The target is thiol reductase thioredoxin from an Archaeoglobales archaeon.

Target sequence (residues unprefixed): MIELNKENFDETISNGIVLVDFYSKQCGKCKLIEPILDDLSTKFNVKFAKLNVRENREIARRYGIIGLPVLILFENGKVLGKLKPKSDKEVKEFIESFLKS

Starting antibody Fv (H: for heavy, L: for light, each chain numbered sequentially): VH: QVQLQESGPGLVAPSQSLSITCTVSGFSLSSAVINWVRQPPGKGLEWLGMILPDDLTSYNSALKSRLSISKDNSKSQVFLKMNSLHTDDTARYYCARLKHGAMAYWGQGTTLTVSS VL: DIVLTQSPASLSASVGETVTITCRASGNVGTNLAWYQQKQGKSPQLLVYYVSNLMDGVPSRFSGSGSGTQYSLKINSLQPEDFGSYYCQHRDALTLTFGGGTKLEIK

Modelled complex:
């Protein structure tokens, strides 16, 4: 997964479909979800990226991130939706709402 | 198995409000995108709006001022409300689940008649 | 807003014929285009998503194609169960739009 920051975030989400994992290193649930996202990234023709909210507080505030982890699906810079993931099934269902497998 | 089922009042007088419930099963509403579509008798399909996992909604711009979509994940129910009804709102109303950017699973629909 | 114009509005064809239904967009649609079948008195059913991908259980005699502003649904070797109405649909972010429909009658 691509690591995002202030310098590459806007460009990365501006074209095509991008899934962004908003996380922190202190978040236990974030660590559990990361391998699930890594696996799913090999199965979907979608860019998977991640953003550390503690290092990028302005971006996290822009998207109203409350609680972690949060997945946001973008299409051409627009938010298609947010998910607080609890399982690989929920993440897969959320992505599949908009994508061909 | 994925199922959606609409239920509504059937007959409503003009100027009143519509409330239709979509009850779902076989999937988690908390990760799904649900749409509402209507079809007037003998006419085509008209998209009304959608609700996303985070309760974000999007509406048909021509109807937006009269529409409200909400849900209750614990009850597996999605709600359509439409205000200020008139006879042109007579239609069959469907709920449908988005998959692959399209509506892959549909309810059987429920008929609303708006009549004096 | 993208407007989808289907043609023809209606057509009649015999069993075994090949038919093509078109969907013309008022602007560039890309790949977010789908086709639905609706038999009389029934709910719509998704046939094709992302221009050309068939839903599971849809017979291979159905095919979708197109790009830009012009899209088609083709039905080879028309069967009696294929009569009904057909709709194209576009998704632009969180907004969906249907075409006006094509009624297919089988002689």
């Amino acid at each position: 997964m691509i690591e995002l920051n202030k310098e590459n975030f806007d460009e990365t989400i501006s074209n095509g479909i991008v899934l962004v994992d908003f996380y922190s290193k202190q978040c236990g649930k974030c660590k559990l979800i990361e391998p699930i996202l890594d696996d799913l990234s090999t199965k979907f023709n979608v860019k998977f990226a991640k953003l550390n909210v503690r290092e990028n507080r302005e971006i996290a505030r822009r998207y109203g991130i409350i609680g972690l982890p949060v997945l946001i699906l973008f299409e051409n810079g627009k938010v298609l939706g947010k998910l607080k993931p609890k399982s690989d099934k929920e993440v897969k269902e959320f992505i599949e709402s908009f994508l061909k497998s | 198995q994925v199922q959606l089922q609409e239920s509504g009042p059937g007959l409503v007088a003009p100027s009143q409000s519509l409330s239709i419930t979509c009850t779902v099963s076989g999937f988690s509403l908390s990760s799904a995108v649900i749409n509402w579509v209507r079809q007037p008798p003998g006419k085509g399909l008209e998209w009304l709006g959608m609700i996303l996992p985070d309760d974000l909604t999007s509406y048909n711009s021509a109807l937006k001022s009269r529409l409200s979509i909400s849900k209750d994940n614990s009850k597996s129910q999605v709600f359509l409300k439409m205000n200020s009804l008139h006879t042109d709102d007579t239609a069959r109303y469907y709920c449908a689940r988005l998959k692959h950017g399209a509506m892959a699973y549909w309810g059987q629909g429920t008929t609303l008649t708006v009549s004096s | 807003d993208i407007v989808l114009t289907q043609s023809p509005a209606s057509l009649s064809a015999s069993v075994g014929e090949t038919v093509t239904i078109t969907c013309r967009a008022s602007g560039n649609v890309g790949t977010n285009l789908a086709w639905y079948q609706q038999k009389q008195g029934k709910s719509p059913q998704l046939l094709v998503y992302y221009v050309s991908n068939l839903m599971d259980g849809v017979p291979s005699r159905f095919s979708g194609s197109g790009s830009g502003t012009q899209y088609s649904l083709k039905i080879n070797s028309l069967q009696p169960e294929d009569f009904g109405s057909y709709y194209c649909q576009h998704r632009d972010a969180l907004t969906l739009t249907f075409g006006g429909g094509t009624k297919l009658e089988i002689k």

Every structure and outcome here is a computed prediction, not a laboratory measurement.

## Round 1: H:S31G and L:R91Y

Q: H:S31 touches E90 and hydrogen-bonds to E93, while L:R91 forms a salt bridge with E75 and rests against F98. What do glycine and tyrosine do in their places?

A: The pair is predicted to weaken binding greatly. H:G31 trades serine's contacts for a backbone hydrogen bond with F94, and L:Y91 keeps F98 but loses E75. Either substitution could be responsible. The starting design remains the incumbent.

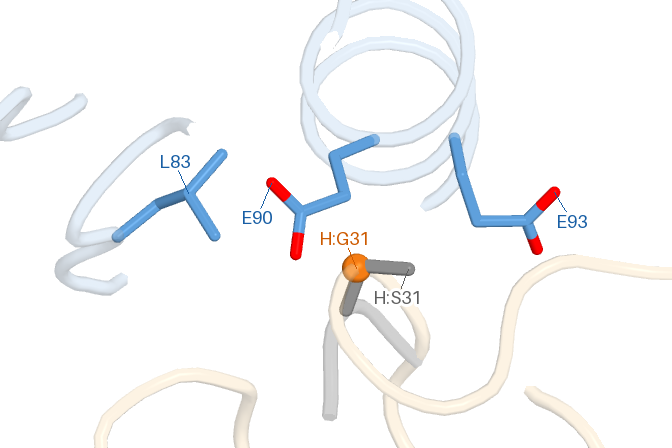
H:S31G near L83, E90 and E93, with the old side chain gray, the new one orange and target residues blue. The close-ups each come from a single predicted structure, whose polar contacts are dashed; the text follows the consensus of the predictions, so the two can differ.

## Round 2: H:K99L and H:H100Y

Q: In CDR-H3, H:K99 lies against E96. H:H100 hydrogen-bonds to the backbone of E96, S97 and L99 and touches L99 and K100. How do leucine and tyrosine compare?

A: They outperform the incumbent in silico, and both are carried forward. H:L99 still meets E96, and H:Y100 keeps everything but the hydrogen bond to L99. The larger ring may cover L99 and K100 better, though neither substitution can be credited alone.

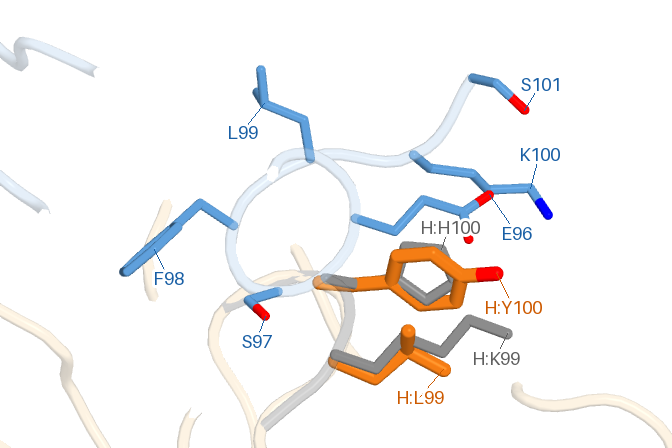
H:K99L and H:H100Y beside target residues E96 through S101.

## Round 3: H:F27L and H:S31D

Q: H:F27 only grazes E93, and H:S31 engages E90 and E93. What follows from leucine and aspartate here?

A: The modelled interaction gets weaker. H:L27 stays peripheral, while H:D31 puts a negative charge beside both glutamates, and the H:S30 hydrogen bond to E90 disappears. Repulsion is plausible, but the leucine may contribute too.

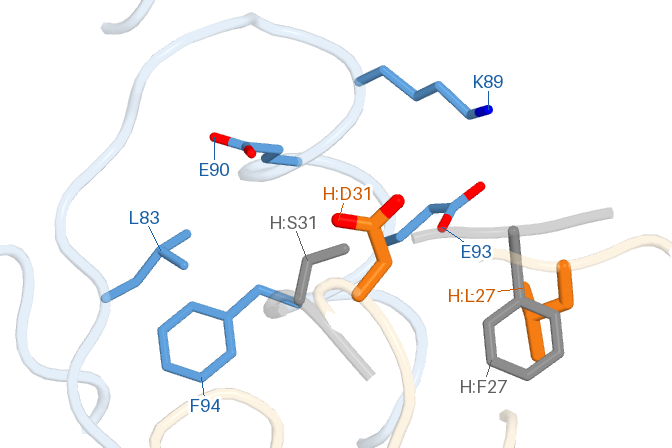
H:F27L and H:S31D near E90, E93 and F94.

## Round 4: H:S30K and H:L99K

Q: H:S30 hydrogen-bonds to E90, and H:L99 touches E96. What happens when both become lysine?

A: The combination is computed to be unfavorable. H:K99 gains a salt bridge with E96, but H:K30 loses E90 and sits near the positive K86. That repulsion may outweigh the bridge, or position H:99 may simply prefer a nonpolar residue.

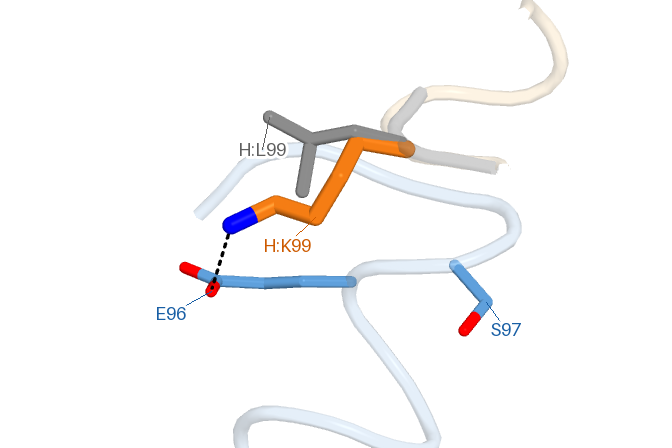
H:L99K beside E96 and S97.

## Round 5: L:L94F

Q: L:L94, in CDR-L3, nestles against L80 and F98. How does an aromatic ring fare there?

A: It is predicted to be highly damaging. L:F94 reaches V79 and L80 but no longer meets F98. Leucine's branched shape probably fits this hydrophobic patch better than a large, flat ring.

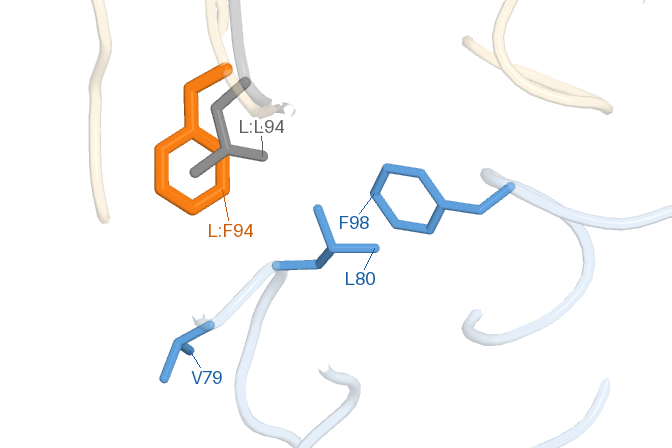
L:L94F with V79, L80 and F98.

## Round 6: H:A32S

Q: H:A32, in CDR-H1, has no consistent contact with the target. What does adding a hydroxyl do?

A: The substitution is predicted to strengthen binding and joins the incumbent. H:S32 only brushes E93 and S97, but H:S28 gains a backbone hydrogen bond to E93, and H:S31 gains one with F94. The benefit may be indirect, through how the loop sits against the helix.

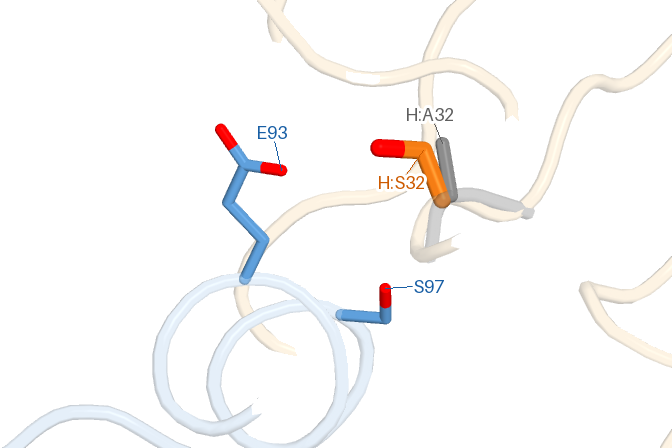
H:A32S near E93 and S97.

## Round 7: L:R91H

Q: L:R91 pairs with E75 and leans on F98. What is the effect of histidine?

A: The variant underperforms badly in silico. It has no reliably predicted binding arrangement, so its contacts cannot be read. Histidine is shorter and mostly uncharged, and probably cannot span the site as arginine does.

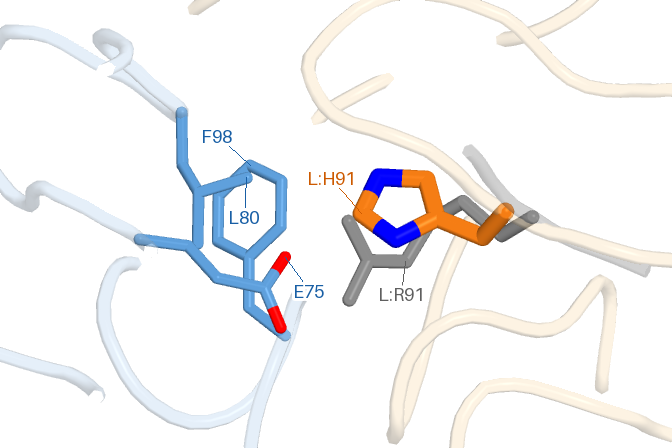
L:R91H with E75, L80 and F98.

## Round 8: L:R91K

Q: How does lysine, also long and positive, compare with L:R91 against E75 and F98?

A: The modelled interaction gets much weaker. L:K91 keeps both contacts, yet L:N32 loses its hydrogen bond to E75 and L:L94 loses F98. Charge alone seems insufficient: arginine's flat guanidinium group may help organize the surrounding residues.

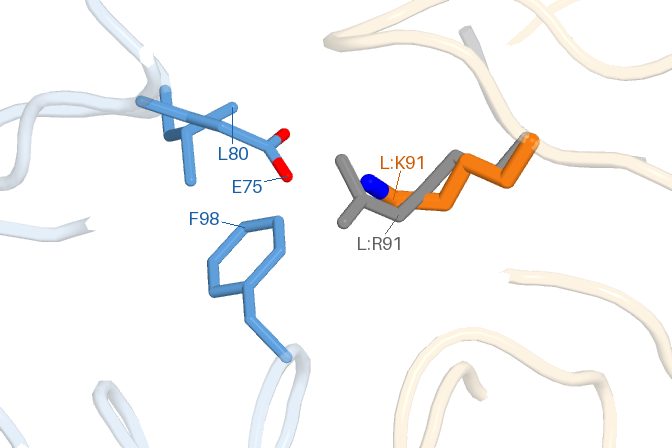
L:R91K with E75, L80 and F98.

## Round 9: L:N32D

Q: L:N32, in CDR-L1, hydrogen-bonds to E75. What changes with aspartate?

A: The substitution is predicted to be tolerated, with no gain, so the incumbent stays. L:D32 loses the bond and brings a like charge near E75. The contacts do not explain why this costs so little.

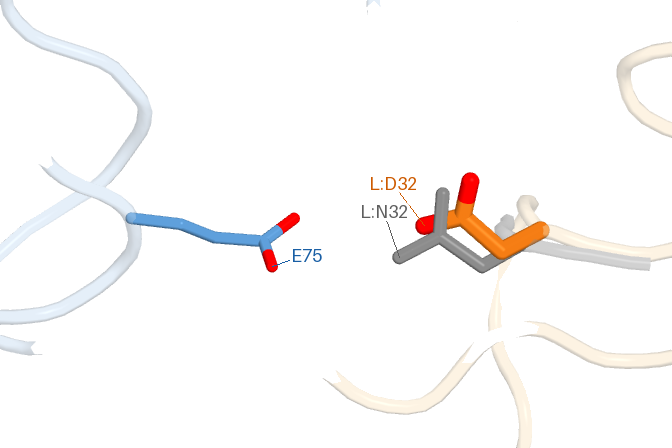
L:N32D beside E75.

## Round 10: H:S30F

Q: H:S30 offers E90 a hydrogen bond. How does phenylalanine perform instead?

A: It performs about equally in silico and is not kept. H:F30 lies against L83, K86 and E90, while H:S28 loses its bonds to E90 and E93. Added packing may offset the lost polar contacts.

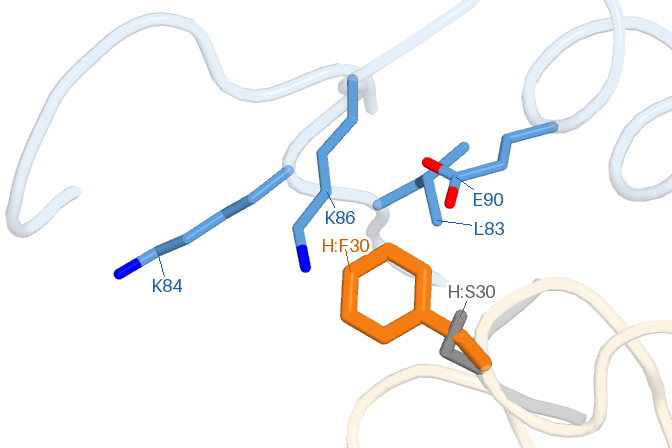
H:S30F among L83, K84, K86 and E90.

## Round 11: H:Y100N and L:R91K

Q: H:Y100 bonds to the backbone of E96 and S97 and covers L99 and K100, while L:R91 engages E75 and F98. What do asparagine and lysine do together?

A: They are computed to be strongly unfavorable, and the predicted placement is too uncertain to assign contacts. L:R91K alone was already very costly, so the effect of H:Y100N is unresolved.

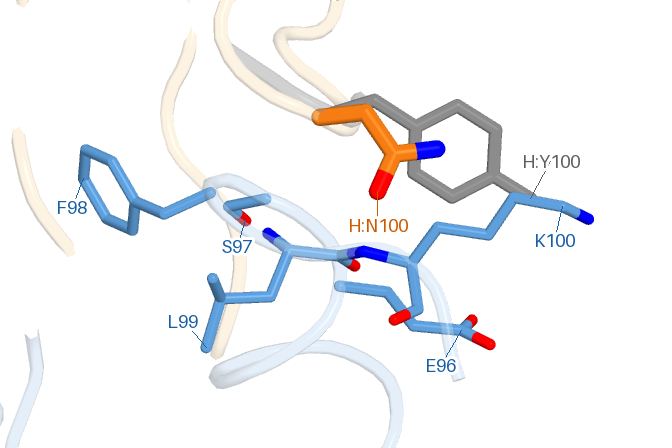
H:Y100N, laid onto the earlier design's pose, beside E96 through K100.

## Round 12: H:L99M

Q: H:L99 rests against E96. Does unbranched methionine behave differently?

A: Predicted binding is essentially unchanged, and leucine stays. H:M99 makes the same contact, suggesting that exact shape matters little here.

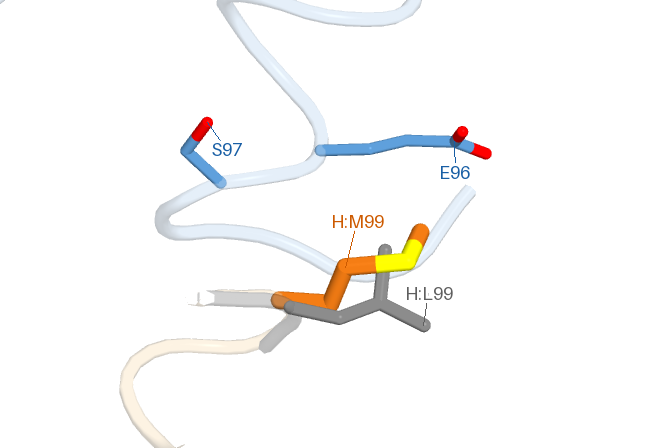
H:L99M beside E96 and S97.

## Round 13: H:G101L and L:Y50H

Q: H:G101 shares a backbone hydrogen bond with S97, and L:Y50, in CDR-L2, bonds to the backbone of F98. What comes of leucine and histidine?

A: Predicted binding weakens sharply. H:L101 keeps its bond and touches F98, but L:H50 only skims F98, L99 and K100, and H:V33 loses S97 and F98. Crowding by leucine, histidine's shorter reach or both may be responsible.

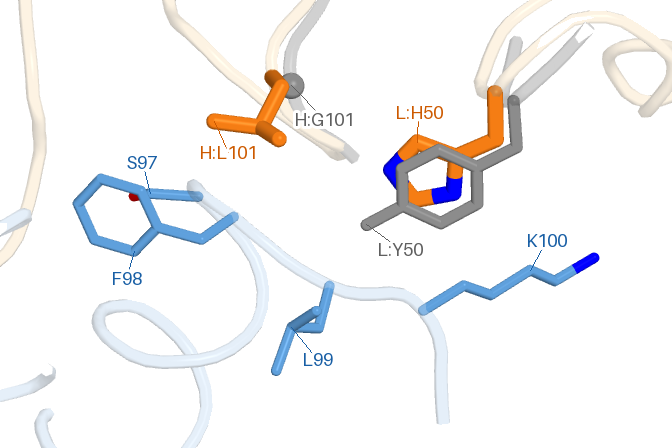
H:G101L and L:Y50H near S97, F98, L99 and K100.

## Round 14: H:L98F

Q: H:L98 sits against S97 and F98. What does phenylalanine change?

A: The swap is computed to be neutral and is not adopted. H:F98 meets the same residues, so there appears to be room for a ring but no reward for it.

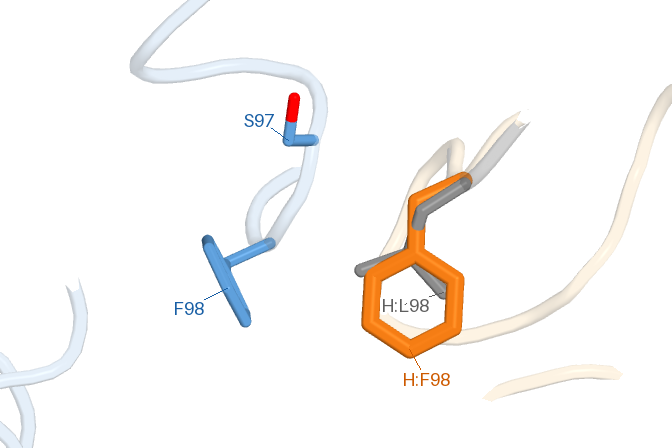
H:L98F against S97 and F98.

## Round 15: L:R91Y

Q: What does tyrosine do on its own in place of L:R91, the partner of E75 and F98?

A: It underperforms by a wide margin in silico. L:Y91 keeps F98 but loses the salt bridge, and L:L94 again loses F98. This substitution could account for round 1 by itself. Arginine's charge and shape both seem to matter.

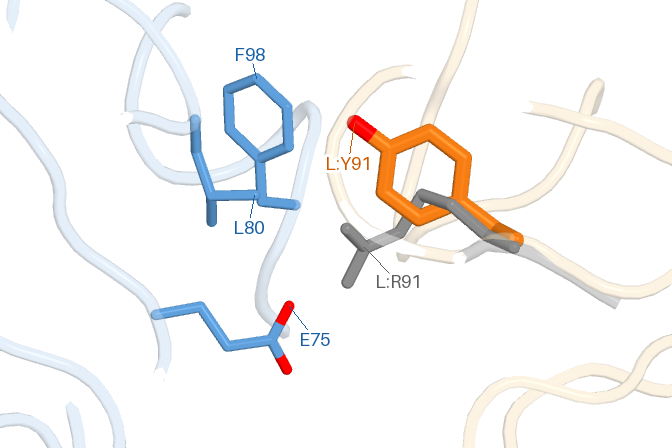
L:R91Y with E75, L80 and F98.

## Round 16: H:L99I

Q: H:L99 contacts E96. How does its isomer isoleucine compare?

A: It is predicted to be tolerated without benefit, leaving the incumbent in place. H:I99 makes only glancing contact with E96 and S97, so close packing here seems dispensable.

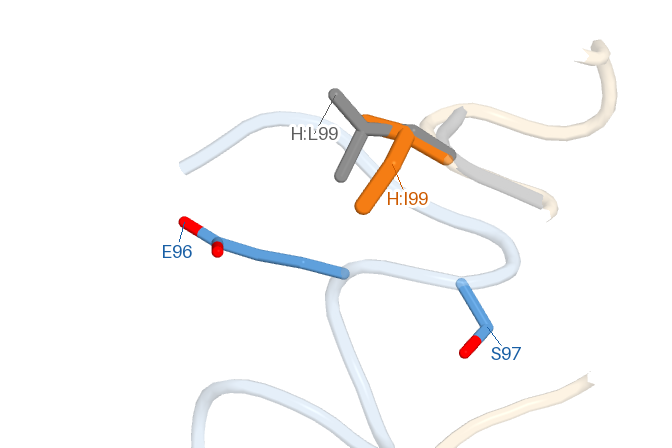
H:L99I beside E96 and S97.

## Round 17: H:G101M

Q: H:G101 meets S97 through its backbone. What does a flexible methionine side chain do here?

A: The modelled interaction weakens. H:M101 keeps the backbone bond and reaches L80 and F98, but L:R91 loses its salt bridge with E75 and H:V33 loses S97. As may be true of leucine, the added bulk probably displaces useful neighbors.

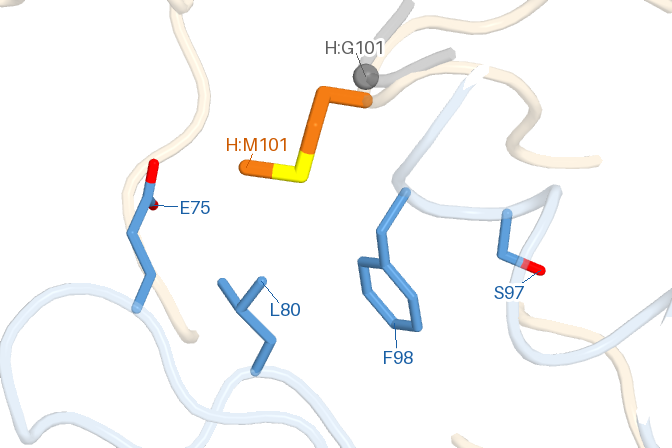
H:G101M with E75, L80, S97 and F98.

## Round 18: L:A93H

Q: L:A93, in CDR-L3, lies just within reach of E75, K78 and L80. What does histidine do there?

A: It is predicted to be advantageous and enters the incumbent. L:H93 hydrogen-bonds to E75 and the backbone of V79 and settles against K78 and L80, although L:N32 loses its bond to E75. The polar ring likely fills unused space along the target's strands.

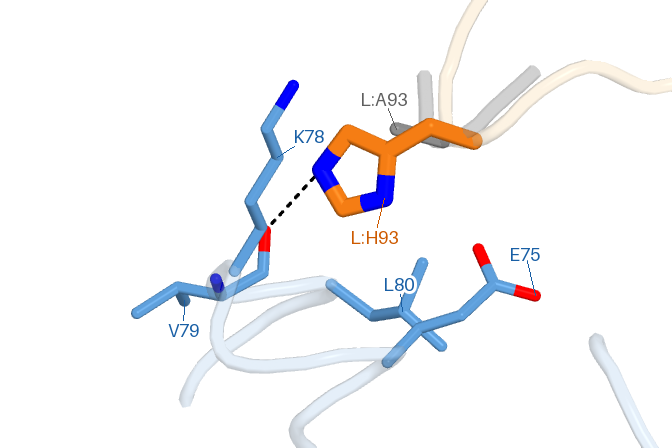
L:A93H with E75, K78, V79 and L80.

## The resulting design

The best design overall carries H:A32S, H:K99L, H:H100Y and L:A93H. It far outperforms the starting antibody in silico, and its interface is predicted with confidence.

Final sequence: VH: QVQLQESGPGLVAPSQSLSITCTVSGFSLSSSVINWVRQPPGKGLEWLGMILPDDLTSYNSALKSRLSISKDNSKSQVFLKMNSLHTDDTARYYCARLLYGAMAYWGQGTTLTVSS VL: DIVLTQSPASLSASVGETVTITCRASGNVGTNLAWYQQKQGKSPQLLVYYVSNLMDGVPSRFSGSGSGTQYSLKINSLQPEDFGSYYCQHRDHLTLTFGGGTKLEIK

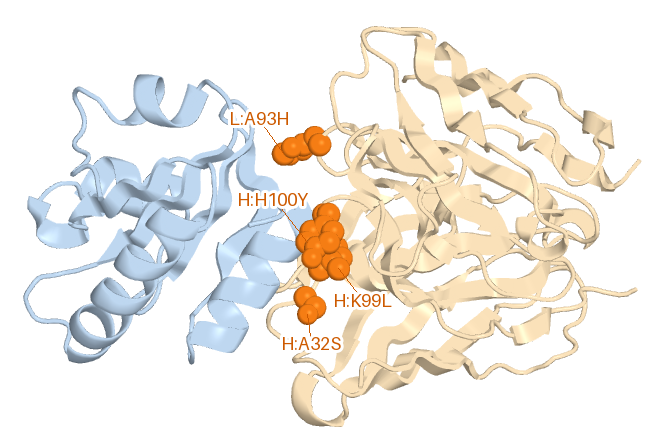
The final complex, with the target pale blue, the binder pale orange and side chains that differ from the start as orange spheres.

## What this target wants

The predictions favor a binder that surrounds F98 while engaging E75 and the neighboring strands. Arginine at L:91 does both, and lysine, histidine and tyrosine are all very costly replacements. Beside it, leucine at L:94 suits L80 and F98 far better than phenylalanine, and histidine at L:93 adds hydrogen bonds and packing.

At the end of the target's helix, the predictions favor CDR-H3 backbone bonds to E96 and S97, with glycine at H:101 leaving room for its neighbors. H:98 accepts leucine or phenylalanine, and H:99 accepts leucine, methionine or isoleucine. The tyrosines at H:100 and L:50 are worth keeping, though neither was varied alone.

Along E90 and E93, the favored design uses serines in CDR-H1, including H:S32, although H:30 also accepts phenylalanine. Avoid bulk at H:101 and L:94. Be wary of an acid at H:31 or a base at H:30, though both appeared only in paired substitutions. Above all, a new contact is a poor bargain when it disturbs those around E75 and F98.